# Fitting a nanobody to a charged helical face of a DUF922 protein

How do you cover a greasy surface when charges of both signs run through it? That is the problem posed by our target, a DUF922 domain-containing protein from Flavobacteriaceae. At this mostly helical site, leucines, alanines and aromatic rings lie among lysines, arginines and glutamates, so a side chain that suits one neighbour may offend the next.

The target sequence: MQKWSIILVFLLLLGSKEEEFIEWSEDRKLTWADFKGDPDYDTDAAATTASGISYKLSAGITGDKVNLKCEVKTYFYPQSSWYKKELSDSIVLSHEQLHFDITELHARKLRKRIEEGSFTADVKAEVRAIYAEVNDALRLKQRAYDNATDFSRDHPKQREWGILIKKELSEFENYQ

The starting binder, a 112-residue nanobody: EVQLVESGGGLVQAGGSLRLSCVASGITSDLYEIAWYRQPPGNERDWVATIFDSLASMADSVKGRFTVSRDNAKNTLYLQMNSLEPEDTATYYCWDDYKMIWGQGTLVTVSS

Predicted complex (target, then binder):
Amino acid sequence: MQKWSIILVFLLLLGSKEEEFIEWSEDRKLTWADFKGDPDYDTDAAATTASGISYKLSAGITGDKVNLKCEVKTYFYPQSSWYKKELSDSIVLSHEQLHFDITELHARKLRKRIEEGSFTADVKAEVRAIYAEVNDALRLKQRAYDNATDFSRDHPKQREWGILIKKELSEFENYQ
Amino acid sequence: EVQLVESGGGLVQAGGSLRLSCVASGITSDLYEIAWYRQPPGNERDWVATIFDSLASMADSVKGRFTVSRDNAKNTLYLQMNSLEPEDTATYYCWDDYKMIWGQGTLVTVSS
Repeated sequence: MQKWSIILVFLLLLGSKEEEFIEWSEDRKLTWADFKGDPDYDTDAAATTASGISYKLSAGITGDKVNLKCEVKTYFYPQSSWYKKELSDSIVLSHEQLHFDITELHARKLRKRIEEGSFTADVKAEVRAIYAEVNDALRLKQRAYDNATDFSRDHPKQREWGILIKKELSEFENYQ
Repeated sequence: EVQLVESGGGLVQAGGSLRLSCVASGITSDLYEIAWYRQPPGNERDWVATIFDSLASMADSVKGRFTVSRDNAKNTLYLQMNSLEPEDTATYYCWDDYKMIWGQGTLVTVSS
């Protein structure tokens, strides 16, 4: 049984400018031209998607109230994502796209948690804790997806997960 | 508040069967998308199964031995575990994927 490479998640910091990124959007699907990293021929994986959730937090305290502004973004990292042309087709590309979609789903869950949360003066630590929980859930979901689809090789399961994630995204559409 | 409560864990001999339940308690809610995860001693939680609408999906390691089912009238999800192996020893958790809520877990020990 051949193995697939692990997805790398990067936290993008303000002022860090060395890595290109593509922000997730409904109308902008990945193509193989977006996968610009050097393929890792020491692994049997056909492709790797590097994506992650980034946030910027500003908070102020007026009396007892915490004023919170949090921007959450979902990024794909072309230089950390790669594919092997001889092993990659449209099914593999759709598999990689769904990895990116699952990351956006979790960004929406993060936006929901922050919007609905009640925060204290310790808001920086409280948001960091929520972010850690969401990233744990993301990692677990990404692993479940690869296991269920046998890394795209189980075509019926690949189609079923596409339907699942599309429906989940629509249920979180207000947190886009 | 909604809580998820697992039950049905215990000690069983290899080859045996157990049926785990996951019940929403507190404010009654629909179990929209529920997954089973398990955490073997000293390891991270691993995905076991998901039930979503009419879709059921199982990890390869339990395919053919475990099944999931739902009783909507009781807001209960079941994990039927057959042909248990010592490697199935773990704390089993249900996970509401929509609300991102864990249950407390139920321990399953499979003796060789």

Numbering runs sequentially along each chain, without an antibody scheme. Every structure and binding effect here is a model's prediction, and none is an experimental finding. Each variant is built from, and compared with, the best design so far, which we call the parent.

## 1. Positions 52 and 57

We begin in the binder's CDR2, changing phenylalanine 52 to arginine and serine 57 to threonine. Phe52 rests against the target's Leu164 and Lys167, while Ser57 only grazes its Ala148, Lys157 and Trp161.

With these replacements applied, predicted binding is reduced. Arg52 keeps Leu164 and forms salt bridges with the target's Glu168 and Glu171, but sits near the like charge of Lys167. Thr57 meets Lys157. Repulsion may offset the new bridges, though either replacement could be responsible.

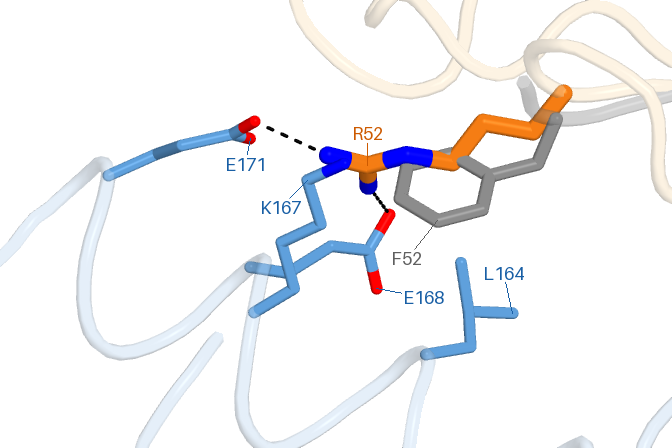
Phenylalanine 52 to arginine beside target Leu164, Lys167, Glu168 and Glu171, with the old side chain gray, the new one orange and target residues blue. In every panel, a dashed line is a polar contact in that particular model; some don't hold up in repeat predictions, and the text doesn't count them.

## 2. Position 57

Now take serine 57 to lysine alone, lengthening the side chain that skims the target's Ala148, Lys157 and Trp161.

Under this replacement, modelled binding is far worse, and no reliable complex emerges. Plausibly, a positive charge is unwelcome between nonpolar groups and the target's own Lys157.

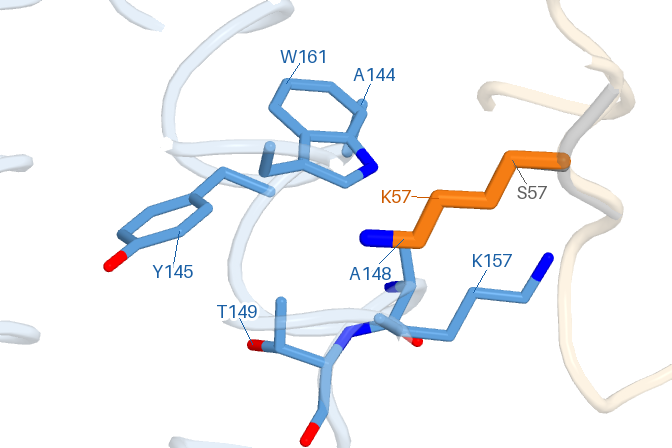
Serine 57 to lysine, laid onto the parent's pose, near target Ala148, Lys157 and Trp161.

## 3. Positions 52 and 97

Here we change phenylalanine 52 to leucine and aspartate 97 to leucine. Phe52 covers the target's Leu164 and Lys167. Asp97, in CDR3, forms salt bridges with the target's Lys109 and Lys141 and a backbone hydrogen bond with Lys109, although it lies near Glu168.

This variant is predicted to bind far less tightly than the parent, and its placement is uncertain. Leucine cannot pair with the lysines, which is a likely cost, but the ring at 52 is gone too.

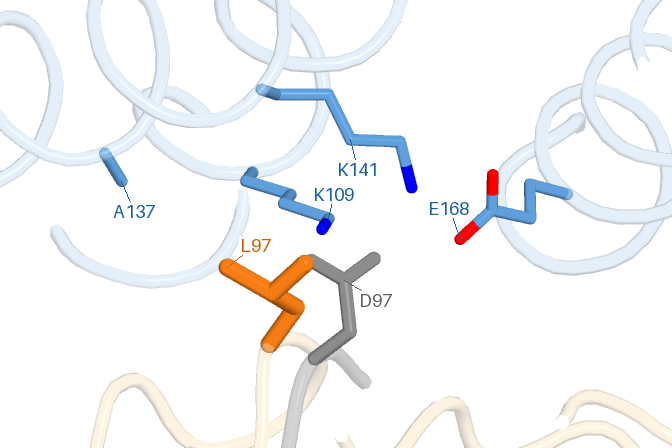
Aspartate 97 to leucine, with target Lys109, Ala137, Lys141 and Glu168.

## 4. Positions 33 and 97

Next come glutamate 33 to tyrosine, in CDR1, and aspartate 97 to arginine. Both binder acids pair with the target's Lys141 and sit near its Glu168, and Asp97 also holds Lys109.

Owing to this pair, the modelled complex weakens greatly and has no dependable geometry. Lys141 presumably loses its acidic partners and faces a positive charge instead.

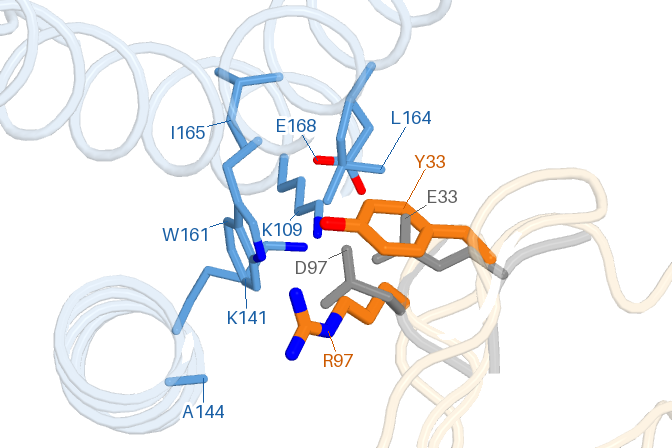
Aspartate 97 to arginine and glutamate 33 to tyrosine, laid onto the parent's pose, near target Lys109, Lys141 and Glu168.

## 5. Positions 55 and 97

We try leucine 55 to lysine with aspartate 97 to glutamine. Leu55 brushes the target's Glu160 and Leu164, while Asp97 bridges its Lys109 and Lys141.

The variant should, by prediction, bind far less tightly than the parent, and it finds no convincing position. Glutamine can hydrogen-bond but has no charge, so polarity alone may be insufficient at 97. Lys55 could also contribute.

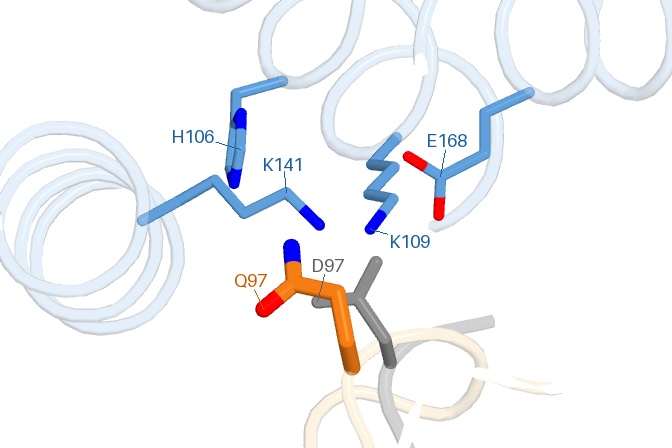
Aspartate 97 to glutamine, with target His106, Lys109, Lys141 and Glu168.

## 6. Positions 32 and 97

This variant combines tyrosine 32 to leucine with aspartate 97 to proline. Tyr32 leans on and hydrogen-bonds to the target's Glu171, and Asp97 engages Lys109 through both charge and backbone.

With both applied, expected binding drops sharply, leaving no trustworthy arrangement. Proline removes the charge and constrains the backbone. Every replacement of Asp97 has fared badly, which suggests the acid matters, though none was made alone.

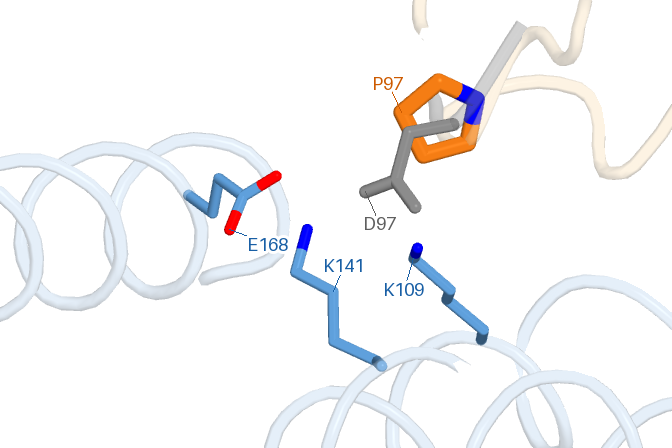
Aspartate 97 to proline, laid onto the parent's pose, near target Lys109, Lys141 and Glu168.

## 7. Positions 53 and 57

Back in CDR2, we change aspartate 53 to tyrosine and serine 57 to leucine. Asp53 has a salt bridge with the target's Lys167, and Ser57 lies just within reach of its Ala148, Lys157 and Trp161.

Under these replacements, predicted binding is far better, and this becomes the parent. Tyr53 lies against the target's Glu171 and hydrogen-bonds to it, while Leu57 settles onto Glu160, Trp161 and Leu164. The binder's Met58 gains a backbone hydrogen bond with target Lys157, and its Tyr37 leaves target Leu140. Burying the nonpolar patch probably helps, but we cannot divide the credit.

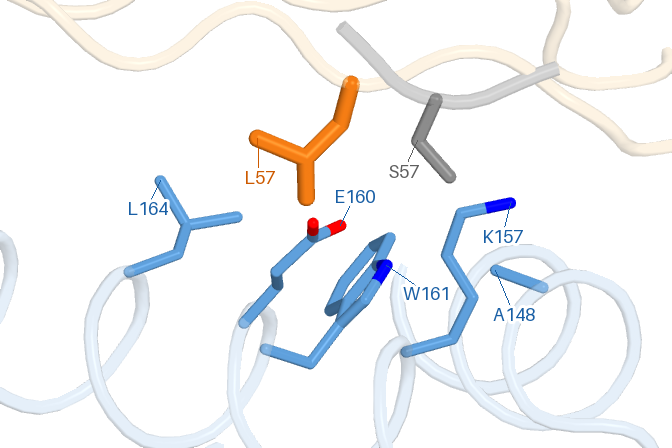
Serine 57 to leucine among target Ala148, Lys157, Glu160, Trp161 and Leu164.

## 8. Position 100

In CDR3, we change methionine 100 to aspartate. Met100 lies along the target's Lys109, Arg113 and Val134.

The variant is computed to bind far less tightly than the parent, with no credible docking. An acid might seem suited to those basic neighbours, but methionine probably uses their hydrocarbon stems and the valine, a setting poorly suited to a carboxylate.

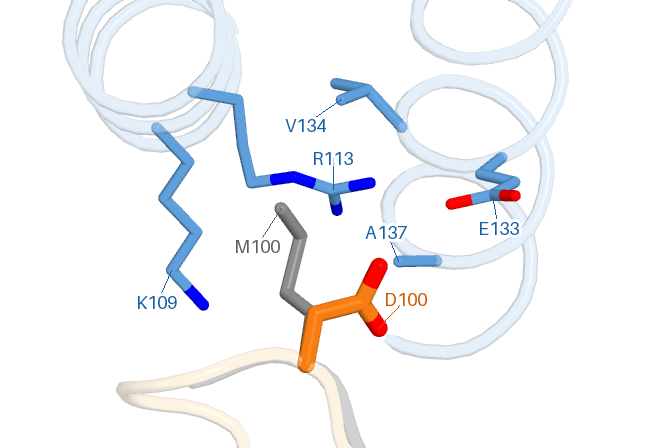
Methionine 100 to aspartate, laid onto the parent's pose, near target Lys109, Arg113, Glu133 and Val134.

## 9. Position 54

Consider serine 54 to proline, at a CDR2 position with no consistent target contact.

Owing to this replacement, the predicted complex strengthens, and we carry it forward. Pro54 only brushes the target's Lys167, but the binder's Tyr53 trades its Glu171 contacts for a backbone hydrogen bond with Lys167. Proline may help by holding the loop in a favourable shape.

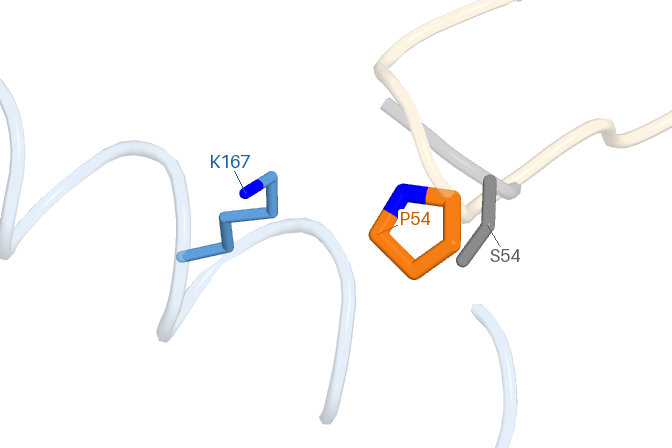
Serine 54 to proline beside target Lys167.

## 10. Positions 53 and 54

Now we make tyrosine 53 to phenylalanine and proline 54 to methionine. Tyr53 has that backbone hydrogen bond with the target's Lys167, which Pro54 touches lightly.

We expect this variant to bind far less tightly than the parent. Phe53 merely skims Lys167, and Met54 makes no lasting contact. Losing a backbone bond hints at a changed loop shape, although the missing hydroxyl may matter too.

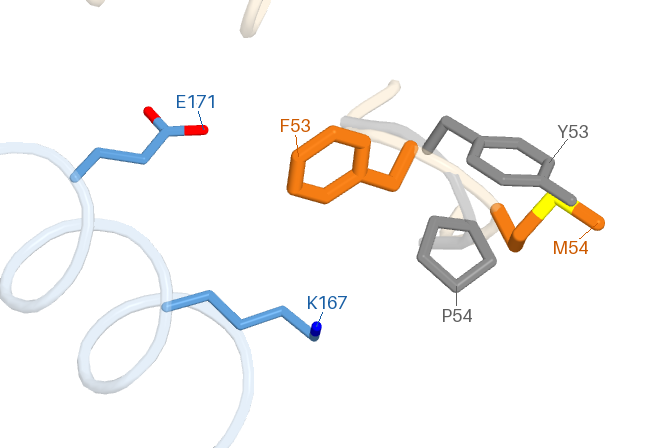
Tyrosine 53 to phenylalanine and proline 54 to methionine, with target Lys167 and Glu171.

## 11. Positions 33 and 100

Here the replacements are glutamate 33 to threonine and methionine 100 to leucine. Glu33 pairs with the target's Lys141 and lies against its Glu168, while Met100 spans Lys109, Arg113 and Val134.

With these applied, modelled binding is greatly reduced. The binder shifts, Thr33 lacks the salt bridge, and Leu100 no longer reaches Arg113. The framework's Glu44 and Asp46 also lose contacts with target Arg143. Either shorter side chain could have unsettled the fit.

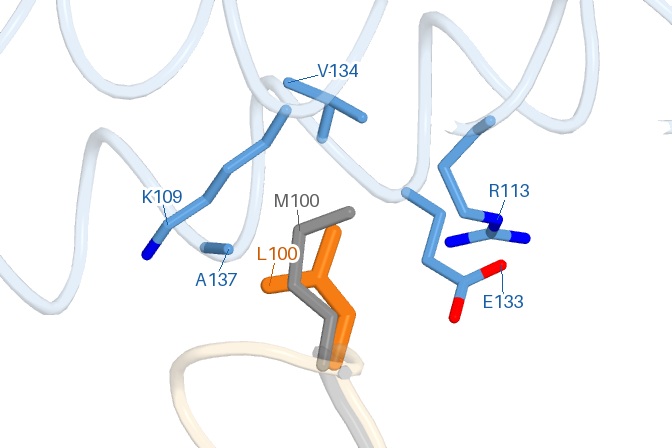
Methionine 100 to leucine near target Lys109, Arg113, Val134 and Ala137.

## 12. Position 52

We change phenylalanine 52 to asparagine alone. In this parent, the ring touches the target's Leu164, Lys167, Glu168 and Glu171.

Under this replacement, predicted binding is about the same, and we keep the parent. Asn52 still meets Leu164 and Lys167, and hydrogen-bonds to Lys167 and Glu171. Those bonds seem to compensate for the lost surface, so a ring is not essential here.

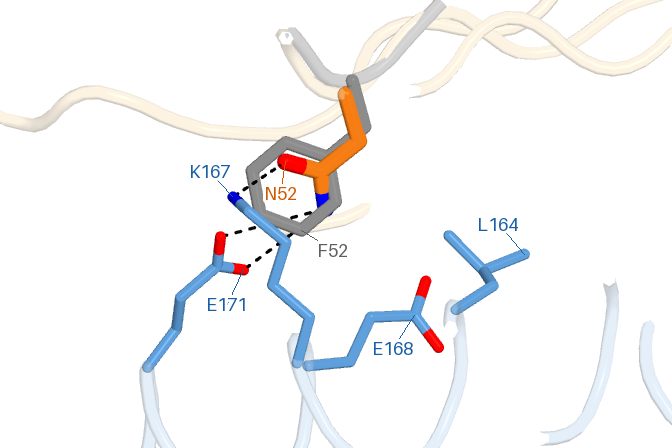
Phenylalanine 52 to asparagine among target Leu164, Lys167, Glu168 and Glu171.

## 13. Positions 52 and 57

Next we pair phenylalanine 52 to leucine with leucine 57 to tryptophan. Phe52 extends from the target's Leu164 to Glu171, and Leu57 covers its Glu160, Trp161 and Leu164.

The prediction is much looser binding than the parent's. Leu52 retains only Leu164, with neither the ring's reach nor asparagine's hydrogen bonds. Trp57 adds the target's Ala148 and Lys157 and a hydrogen bond to Glu160, but the binder's Trp47 loses target Trp161. Thin coverage at 52, crowding at 57, or both may be the cause.

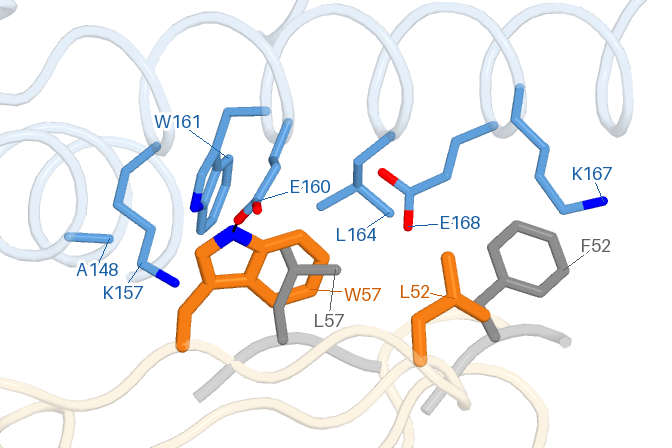
Leucine 57 to tryptophan and phenylalanine 52 to leucine, with target Glu160, Trp161, Leu164 and Lys167.

## 14. Positions 54 and 100

This variant carries proline 54 to histidine and methionine 100 to glutamate. Pro54 grazes the target's Lys167, and Met100 rests on its Lys109, Arg113 and Val134.

Owing to these replacements, the computed complex weakens severely and cannot be placed reliably. A longer acid may suit position 100 no better than aspartate, but losing the proline confounds the comparison.

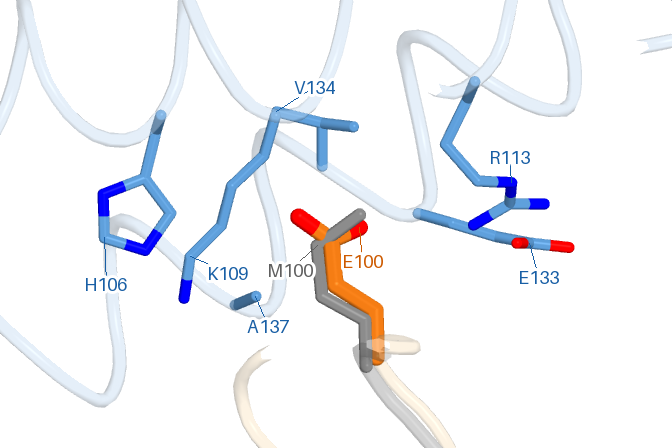
Methionine 100 to glutamate, laid onto the parent's pose, near target Lys109, Arg113, Glu133 and Val134.

## 15. Positions 32 and 57

We try tyrosine 32 to asparagine and leucine 57 to arginine. Tyr32 hydrogen-bonds to the target's Glu171, while Leu57 sits on its Glu160, Trp161 and Leu164.

The variant is expected to bind far less tightly than the parent, and its orientation is unresolved. Arg57 echoes the earlier lysine, suggesting that this patch disfavours positive charge, though Asn32 may share the blame.

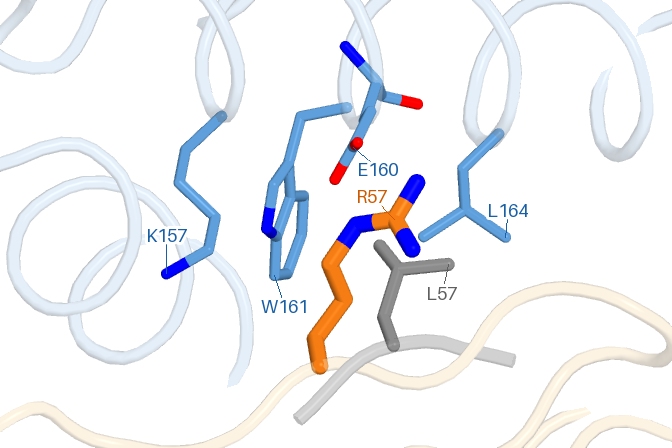
Leucine 57 to arginine near target Lys157, Glu160, Trp161 and Leu164.

## 16. Position 98

Take tyrosine 98 to threonine, in CDR3, where the ring contacts the target's Lys112 and Phe172.

With this applied, predicted binding is roughly maintained, and the parent stays. Thr98 keeps Phe172 but loses Lys112, while the binder's Met100 picks up target Ala137. The ring apparently adds little that cannot be made up nearby.

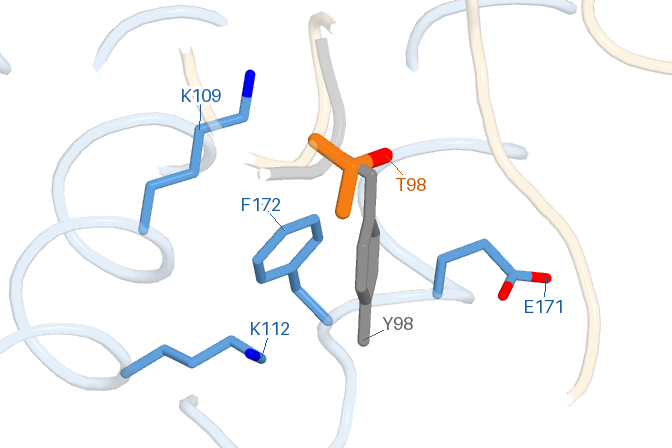
Tyrosine 98 to threonine, with target Lys109, Lys112, Glu171 and Phe172.

## 17. Positions 32 and 99

We change tyrosine 32 to isoleucine and lysine 99 to arginine. Tyr32 lies against the target's Glu171 and hydrogen-bonds to it, whereas Lys99 has no regular partner.

Under this pair, modelled binding is better, and we keep both. Ile32 still touches Glu171, without the hydrogen bond, and Arg99 just reaches the target's Arg113. The binder's Tyr98 gains target Glu171, and its Met100 gains Ala137. CDR3 may sit more snugly, but the contacts do not show which replacement helps.

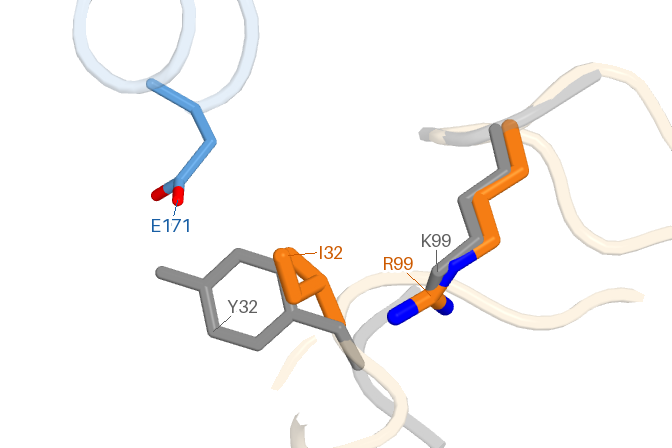
Tyrosine 32 to isoleucine and lysine 99 to arginine, with target Glu171.

## What this target asks of a binder

Variant 17 is the best design overall, with a confidently modelled interface and predicted binding far better than at the start. It carries Ile32, Tyr53, Pro54, Leu57 and Arg99.

Its sequence: EVQLVESGGGLVQAGGSLRLSCVASGITSDLIEIAWYRQPPGNERDWVATIFYPLALMADSVKGRFTVSRDNAKNTLYLQMNSLEPEDTATYYCWDDYRMIWGQGTLVTVSS

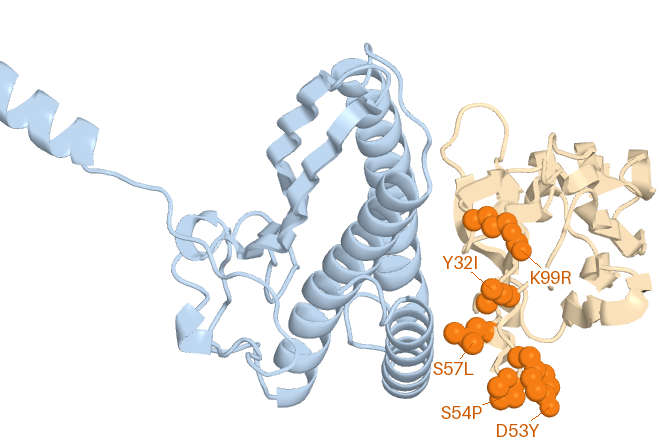
The whole final complex, with the target pale blue, the binder pale orange and side chains that differ from the start as orange spheres.

The predictions favour acids at binder positions 33 and 97, facing the target's Lys141 and, for 97, Lys109, though this rests on paired replacements. They favour methionine at 100, along the target's Lys109, Arg113, Val134 and Ala137, and leucine at 57, near its Leu164. In CDR2, Pro54 appears to support Tyr53's backbone bond with target Lys167.

The framework takes part too, though it was never varied: Trp47 and Trp102 cover the target's Trp161 and Leu140, while Glu44 and Asp46 pair with its Arg139 and Arg143. There is latitude at binder position 52, for phenylalanine or asparagine, and at 98, for tyrosine or threonine. Position 32 can do without its hydrogen bond.

The predictions argue against positive charge at 57, an acid at 100, and giving up Asp97 or Pro54. On this face, a nearby opposite charge is not reason enough to add a charged residue, so ask first whether the position meets the charged tip of a target side chain or its hydrocarbon stem.